Design review of a minibinder against a Nitrospirota pectinesterase

Target sequence: MGFEPNYIVVDGQAFSKAKLALDNHVYKNCQIDDCDLYYSGGQYELLDTHITNSRLILNHPAKGIYNALQIFKMKSPGSRIVFE

Starting binder, 94 residues: NNSPDDNSPESDLDFISIVDSLVRDLKKGATMLQLILKFAQFSRRQFRRGMSFRALLRKAKRAFSRAVRKARREGYKEIAEIMQEILENVKKML

Co-folded model of the target and the binder:
């Protein structure tokens, strides 16, 4: 809910084929397509932001978070979660 | 295992709320990755408040079970199938 003092606000941007950090970022009114999203266990927020054809790269996150996200592991095509 | 949040009625309401939010996102065309990213922050908050992993799974089981029944009653077949698959994953991990 609250943000850390060093957060970065990304507002109204479109990203394609990019590597984006989630930790300490707020993505607001963004379009994210065909990107790699990097998460290391910090806080982030996504507001009015659409994400397509992208993957989540987990980079030393707390094990509890990693394990909790396994509940979304789908058998169907089109689900794209990469746990590293 | 039994932190105060593990047995709190307020945390049960929090789980109902987050899952309802995920369903609303799906109705608006959200992708699975968007759901994952929202739940990741919710999970982070629960763990920082002292919730155990097994308690998170137990509360998720109840909330996703409710969501499956609700989606079926409302005629949202595809959403119900997604919620059911998540529920089955939760059950496998318990």
């Amino acid at each position: 809910m609250g943000f850390e003092p060093n957060y970065i606000v990304v507002d109204g941007q479109a990203f394609s084929k990019a590597k984006l950090a989630l930790d300490n970022h707020v993505y607001k009114n963004c379009q994210i397509d065909d990107c790699d999203l990097y998460y290391s266990g910090g806080q982030y927020e996504l507001l009015d932001t659409h994400i397509t054809n992208s993957r989540l790269i987990l980079n030393h996150p707390a094990k509890g978070i990693y394990n909790a996200l396994q509940i979304f592991k789908m058998k169907s095509p089109g689900s794209r979660i990469v746990f590293e | 295992n039994n932190s105060p949040d593990d047995n709190s009625p307020e945390s049960d309401l929090d789980f109902i709320s987050i899952v309802d939010s995920l369903v609303r996102d799906l109705k608006k065309g959200a992708t699975m990755l968007q759901l994952i990213l929202k739940f990741a922050q919710f999970s982070r908050r629960q763990f920082r408040r002292g919730m155990s992993f097994r308690a998170l799974l137990r509360k998720a089981k109840r909330a996703f079970s409710r969501a499956v029944r609700k989606a079926r009653r409302e005629g949202y077949k595809e959403i119900a199938e997604i919620m059911q698959e998540i529920l089955e994953n939760v059950k496998k991990m318990l």

The site on the pectinesterase has a largely hydrophobic helical face, including Ile65, Ala68, Leu69, Ile71 and Phe72. Beside it lie strand residues such as Leu46, His50, Ile51 and Leu56, and a loop running from Gly41 to Tyr44. The binder's second helix spans these features, while its third and fourth helices meet the target around Ile71. All structures and binding effects here are computed, and none is measured. Each mutant is made from the best design so far and compared with it.

The first mutant, Gln41→Asn, probably impairs recognition of the target severely, per the model. The binder's Gln41 hydrogen-bonds to target Tyr39 and the backbone of Gly42 and Tyr44, and lies against Gln43 and Tyr44. Asparagine, one methylene shorter, keeps only the Tyr44 contacts. Lost reach may be the cost in this setting, and the change is dropped.

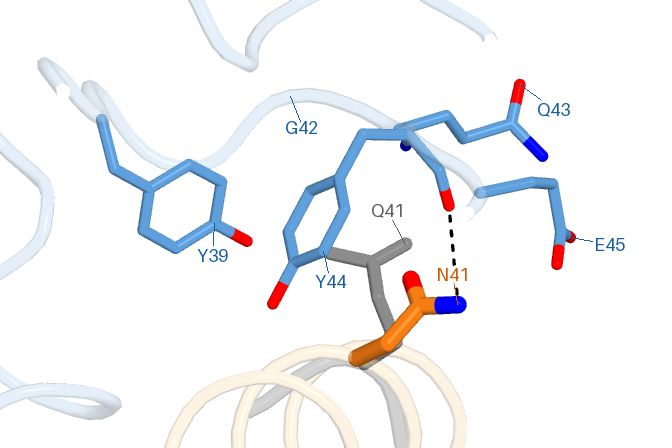
Gln41→Asn beside target Tyr39, Gly42, Gln43 and Tyr44, with the old side chain gray, the new one orange and target residues blue. These views use one predicted model apiece and draw its polar contacts as dashes; the text counts only contacts that most of the models share.

Next comes Gln34→Asp with Leu56→Phe, whose predicted binding is much weaker than that of the starting design. Aspartate keeps hydrogen bonds to target His50 and the Ile51 backbone, but loses the bond to the Thr49 backbone and glutamine's packing. Unlike an amide, its carboxylate cannot donate to a backbone carbonyl. The new phenylalanine makes fuller contact with target Ala68, while binder Leu33 loses target Arg55. Neither change can be blamed alone, and neither is kept.

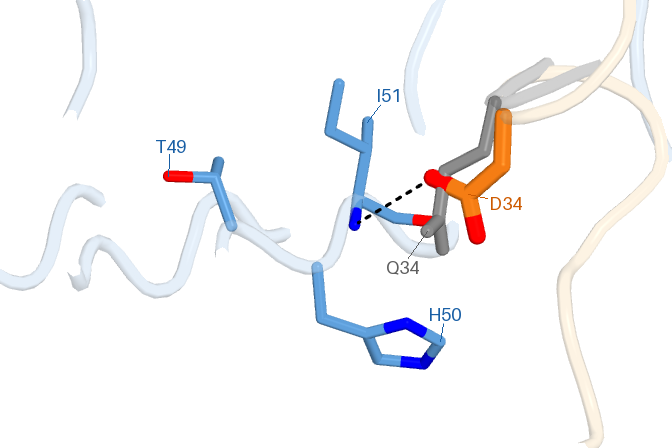
Gln34→Asp beside target Thr49, His50 and Ile51.

For Leu33→Tyr, Leu37→Val and Phe64→Asn together, predicted affinity is badly compromised. The model cannot place this mutant reliably, so only the old contacts are known. Binder Leu33 rests on target Ile51, Ser54 and Arg55, binder Leu37 on Tyr44, Leu46 and Leu56, and binder Phe64 on Ile71. Making these greasy side chains bulkier, shorter and polar, respectively, plausibly spoils the fit. All are discarded.

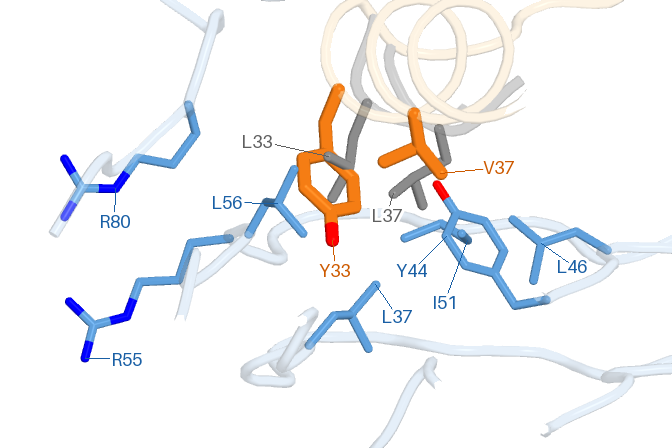
Leu33→Tyr and Leu37→Val, laid onto the earlier design's pose near target Tyr44, Leu46, Ile51, Arg55 and Leu56.

With Ser3→Asn, Leu33→Met and Ile86→Met, the binder likely ranks above the starting design. Position 3, in a loop, has no lasting target contact in either form. Met33 keeps target Ile51 and Arg55 and trades Ser54 for the hydrophobic Leu56. Met86, in the fourth helix, keeps Ile71 and Phe72 but leaves Met74. Binder Leu35, Leu37 and Leu57 also gain contact with target Phe72, Leu22 and Ile71, respectively. Flexible methionines may let the surfaces settle together, though no change is isolated. This becomes the best design so far.

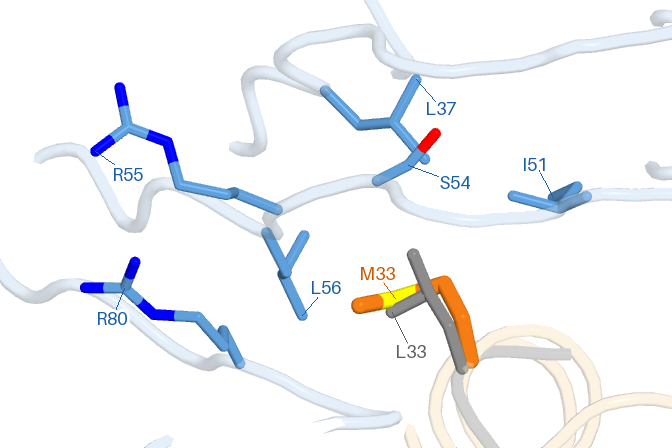
Leu33→Met among target Ile51, Ser54, Arg55, Leu56 and Arg80.

The model suggests that Phe64→Tyr greatly impairs recognition, and it gives no dependable complex. Phe64, in the binder's third helix, touches target Ile71. Tyrosine adds only a hydroxyl, so this spot may lack room or a partner for a polar group, whether against the target or within the binder. Phenylalanine stays.

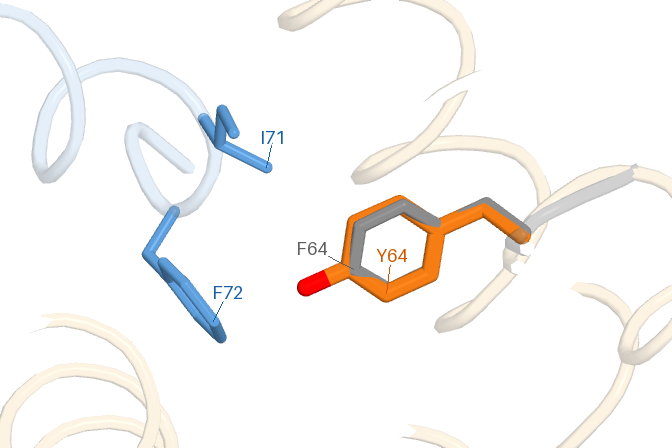
Phe64→Tyr, laid onto the earlier design's pose beside target Ile71 and Phe72.

The mutant combining Leu35→Met, Leu37→Ser and Met93→Arg is expected to bind far more weakly than the best design so far, and its placement is uncertain. Beforehand, binder Leu35 meets target Phe72, binder Leu37 fills the space among Leu22, Tyr44, Leu46 and Leu56, and binder Met93 covers Gln70 and Ile71. Serine would leave that hydrophobic space unfilled, and arginine would bring charge near Ile71. Either could matter, and the set is dropped.

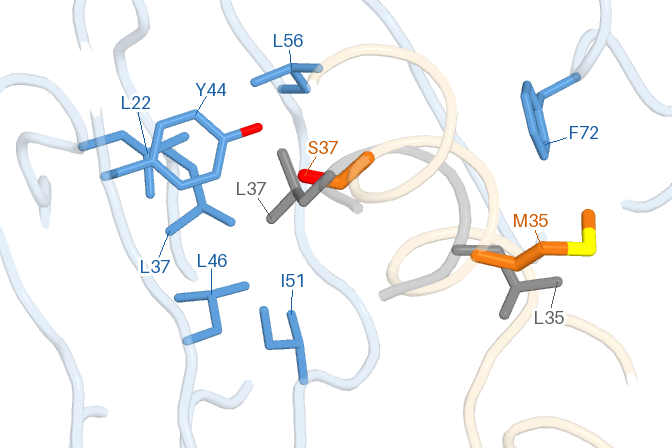
Leu37→Ser and Leu35→Met, laid onto the earlier design's pose near target Leu22, Tyr44, Leu46, Leu56 and Phe72.

For Gln41→Asn paired with Arg44→Gly, predicted affinity is improved. Asn41 again keeps only target Tyr44. Glycine gives up arginine's hydrogen bond to the target Gly41 backbone and its packing on Gly42 and Gln43, and merely grazes Ile65. Binder Arg48 takes over the bond to Gly41, which may compensate, but some hydrophobic contacts elsewhere disappear. The contacts do not explain the gain well. Both changes are carried forward.

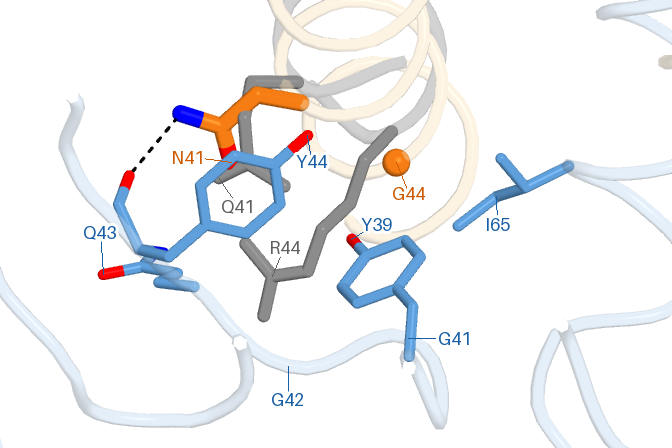
Gln41→Asn and Arg44→Gly beside target Tyr39, Gly41 through Tyr44, and Ile65.

With Gly44→Arg, the binder likely ranks above the best design so far. The restored arginine reclaims the target Gly41 backbone from binder Arg48 and again lies along Gly42, Gln43 and Ile65. Its long stem and polar tip seem suited to a spot where a loop meets a hydrophobic helix, and arginine also stabilizes helices better than glycine. It is kept. The net change across these two steps is Gln41→Asn, now favorable although it was costly in the starting design. Its own contacts are the same in both settings and do not explain the reversal.

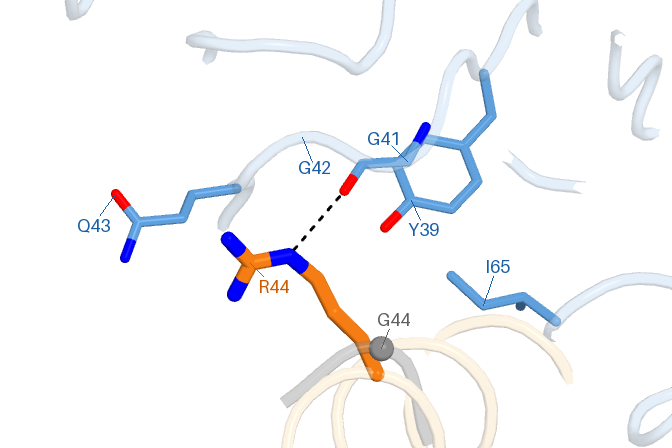
Gly44→Arg beside target Gly41, Gly42, Gln43 and Ile65.

Arg44→Trp probably does serious harm to recognition, according to the model. Tryptophan keeps the Gly41 backbone bond and Ile65 contact on the target, but leaves Gly42 and Gln43 for Pro61 and Ala62. Elsewhere, packing on target Phe72 and Met74 grows, while binder Met33, Phe47 and Glu85 lose target Arg80, Gly64 and the Lys75 backbone, respectively. The rigid ring may shift the whole binder, and it is not adopted.

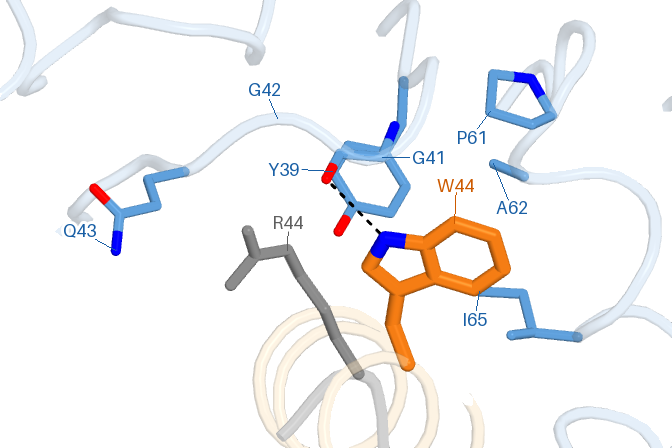
Arg44→Trp among target Gly41, Gly42, Gln43, Pro61, Ala62 and Ile65.

The Arg44→Ser mutant also has far weaker predicted binding than the best design so far. Serine hydrogen-bonds to target Tyr39 and the Gly41 backbone, and binder Arg48 reaches Gly41 again, but the packing on Gly42, Gln43 and Ile65 is gone. Hydrogen bonds alone apparently do not replace it, although the contacts leave unclear why serine seems to cost more than glycine. Arginine stays.

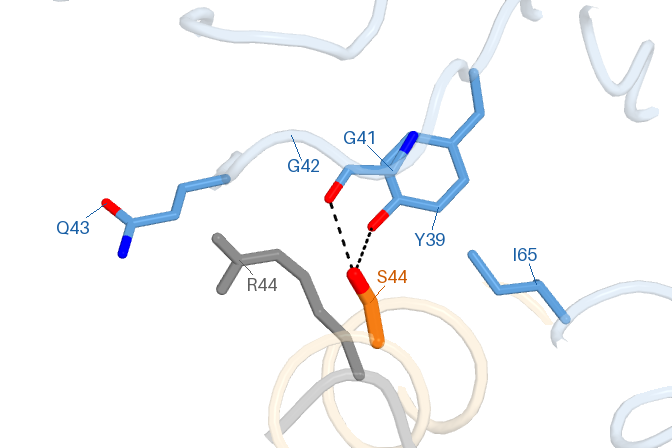
Arg44→Ser beside target Tyr39, Gly41, Gly42, Gln43 and Ile65.

Computed affinity for Ala40→Leu with Leu57→Ile is heavily compromised. Binder Ala40 sits on target Leu69, and leucine additionally reaches Tyr39 and Tyr44. Position 57 touches target Ile71 either way. Binder Arg44 loses target Ile65, hinting that the larger residue at 40 crowds the interface, though the branched isoleucine could also disturb its own helix. Both are dropped.

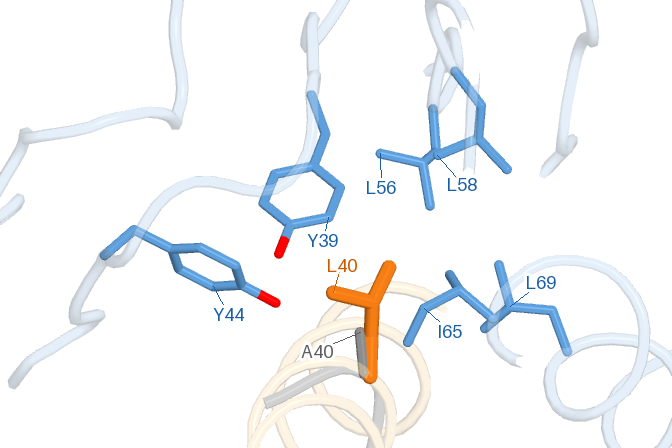
Ala40→Leu among target Tyr39, Tyr44, Ile65 and Leu69.

With Phe39→His, Phe47→Pro and Glu85→Pro, the binder likely falls far below the best design so far, and no trustworthy binding geometry emerges. Binder Phe39 had covered target Ile71 and Phe72, Phe47 had covered Gly64, Ile65 and Ala68, and Glu85 had met Met74 and the Lys75 backbone. Histidine is more polar, and prolines interrupt helical hydrogen bonding, so the fold may suffer along with the interface. None is kept.

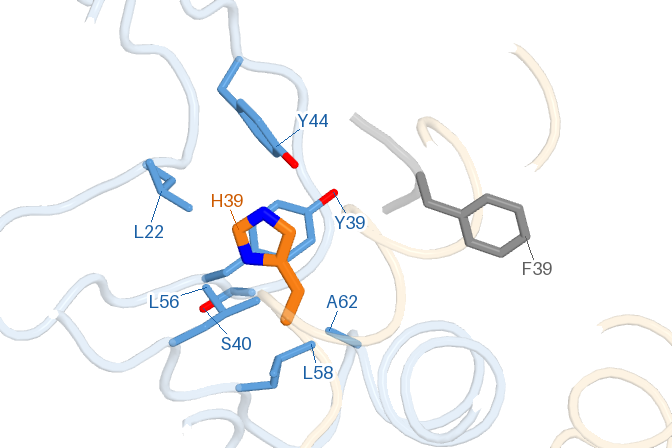
Phe39→His, laid onto the earlier design's pose, with target residues including Tyr39, Tyr44, Leu56 and Leu58.

Per the model, combining Asp20→Asn, Met33→Asp and Arg44→Ala probably impairs recognition sharply, again without a settled complex. Binder Asp20 has no persistent target contact. Met33 lies among target Ile51, Arg55, Leu56 and Arg80, where aspartate might seem to suit the arginines but would put charge against hydrophobic side chains. Alanine would also remove Arg44's reach to the target loop. The causes cannot be separated, and all are discarded.

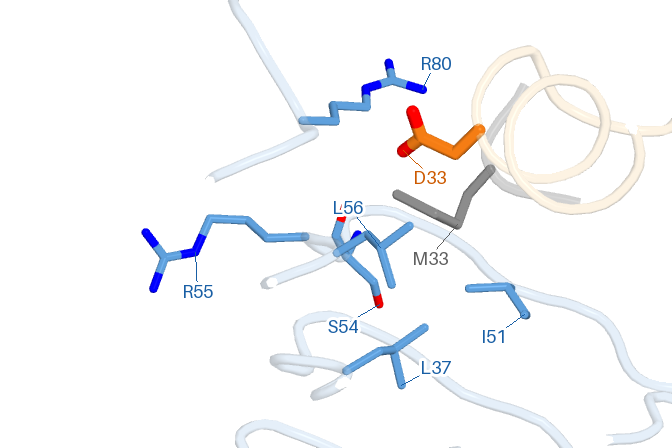
Met33→Asp, laid onto the earlier design's pose among target Ile51, Arg55, Leu56 and Arg80.

For the Gln34→Leu mutant, modelled binding is far weaker than that of the best design so far, and its position on the target is unresolved. Leucine is similar in size but cannot make glutamine's hydrogen bonds to target His50 and the backbone of Thr49 and Ile51. Those bonds likely help fix the binder against the strand, so glutamine stays.

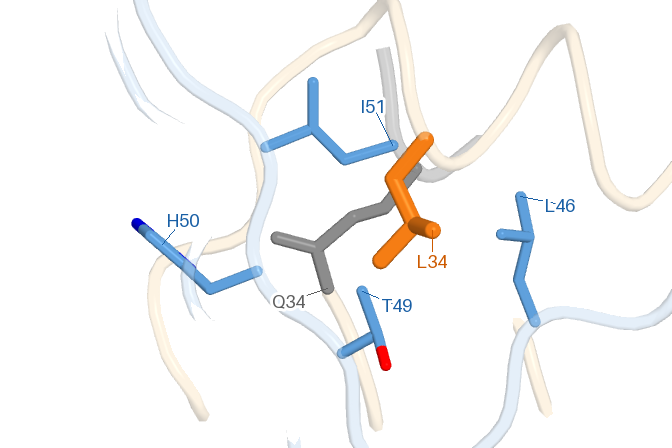
Gln34→Leu beside target Leu46, Thr49, His50 and Ile51.

Predicted affinity for Phe47→Val is strongly compromised. The ring spans target Gly64, Ile65 and Ala68, whereas valine reaches only Gly64. Binder Phe39 picks up Ala68, but binder Phe53 loses it. The small glycine and alanine probably leave a shallow hollow that takes a large side chain to fill. Phenylalanine is retained.

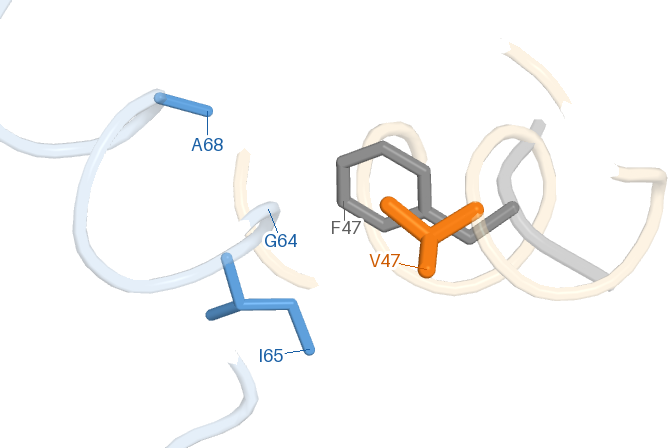
Phe47→Val beside target Gly64, Ile65 and Ala68.

With Ala40→Phe, the binder likely ranks far below the best design so far. The ring adds target Tyr39, Tyr44 and Ile65 to alanine's contact with Leu69. Binder Arg44 gains target Tyr39 but loses Gly42, while binder Ile36 loses Leu69 and Met33 loses Arg80. As with leucine here, extra bulk seems to displace neighboring contacts, and alanine stays.

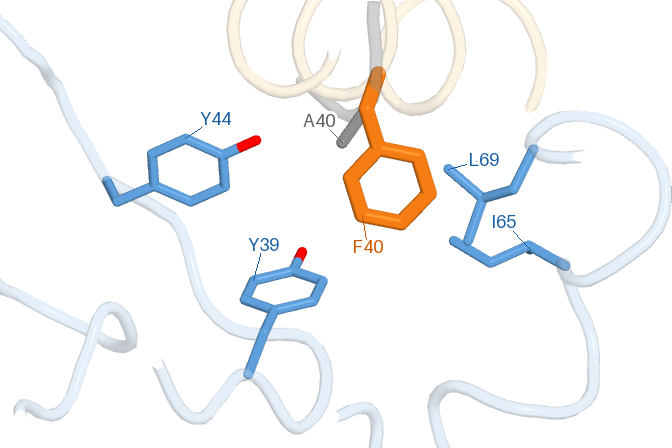
Ala40→Phe among target Tyr39, Tyr44, Ile65 and Leu69.

The best design overall is the one produced by Gly44→Arg. It differs from the start by Ser3→Asn, Leu33→Met, Gln41→Asn and Ile86→Met, and is predicted to bind far better, with a confidently modelled interface.

Final binder: NNNPDDNSPESDLDFISIVDSLVRDLKKGATMMQLILKFANFSRRQFRRGMSFRALLRKAKRAFSRAVRKARREGYKEIAEIMQEMLENVKKML

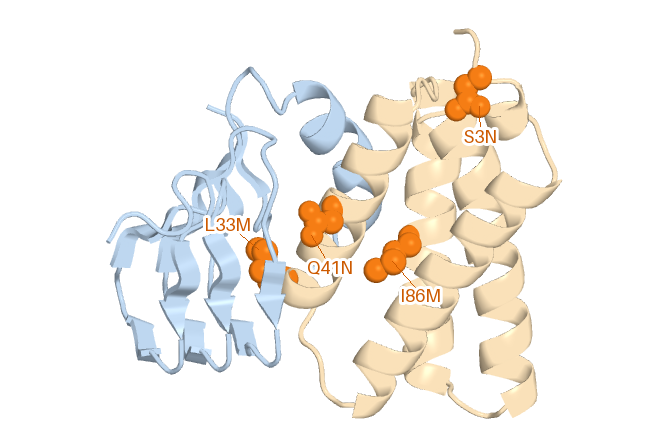
The final complex, with the target pale blue, the binder pale orange and side chains that differ from the start as orange spheres.

Against this target, the predictions favor a binder whose second helix carries most of the interface. They favor glutamine at 34 to hydrogen-bond with the target strand, small alanine at 40 over target Leu69, arginine at 44 along the target's Gly41 loop, and phenylalanine at 47 over target Gly64 and Ala68. Binder Phe64 suits target Ile71 better than tyrosine does. Hydrophobic Met33, Leu37, Phe39 and Met86 also appear to fit, though the evidence comes only from combined changes. Asparagine at 41 is favored in the methionine-bearing design but not in the starting one, so it needs rechecking in any new background. The predictions argue against bulk at 40, loss of the amide at 34, a smaller residue at 47, and tryptophan or a short side chain at 44. More tentatively, they disfavor prolines in the helices and polar groups on the hydrophobic contacts.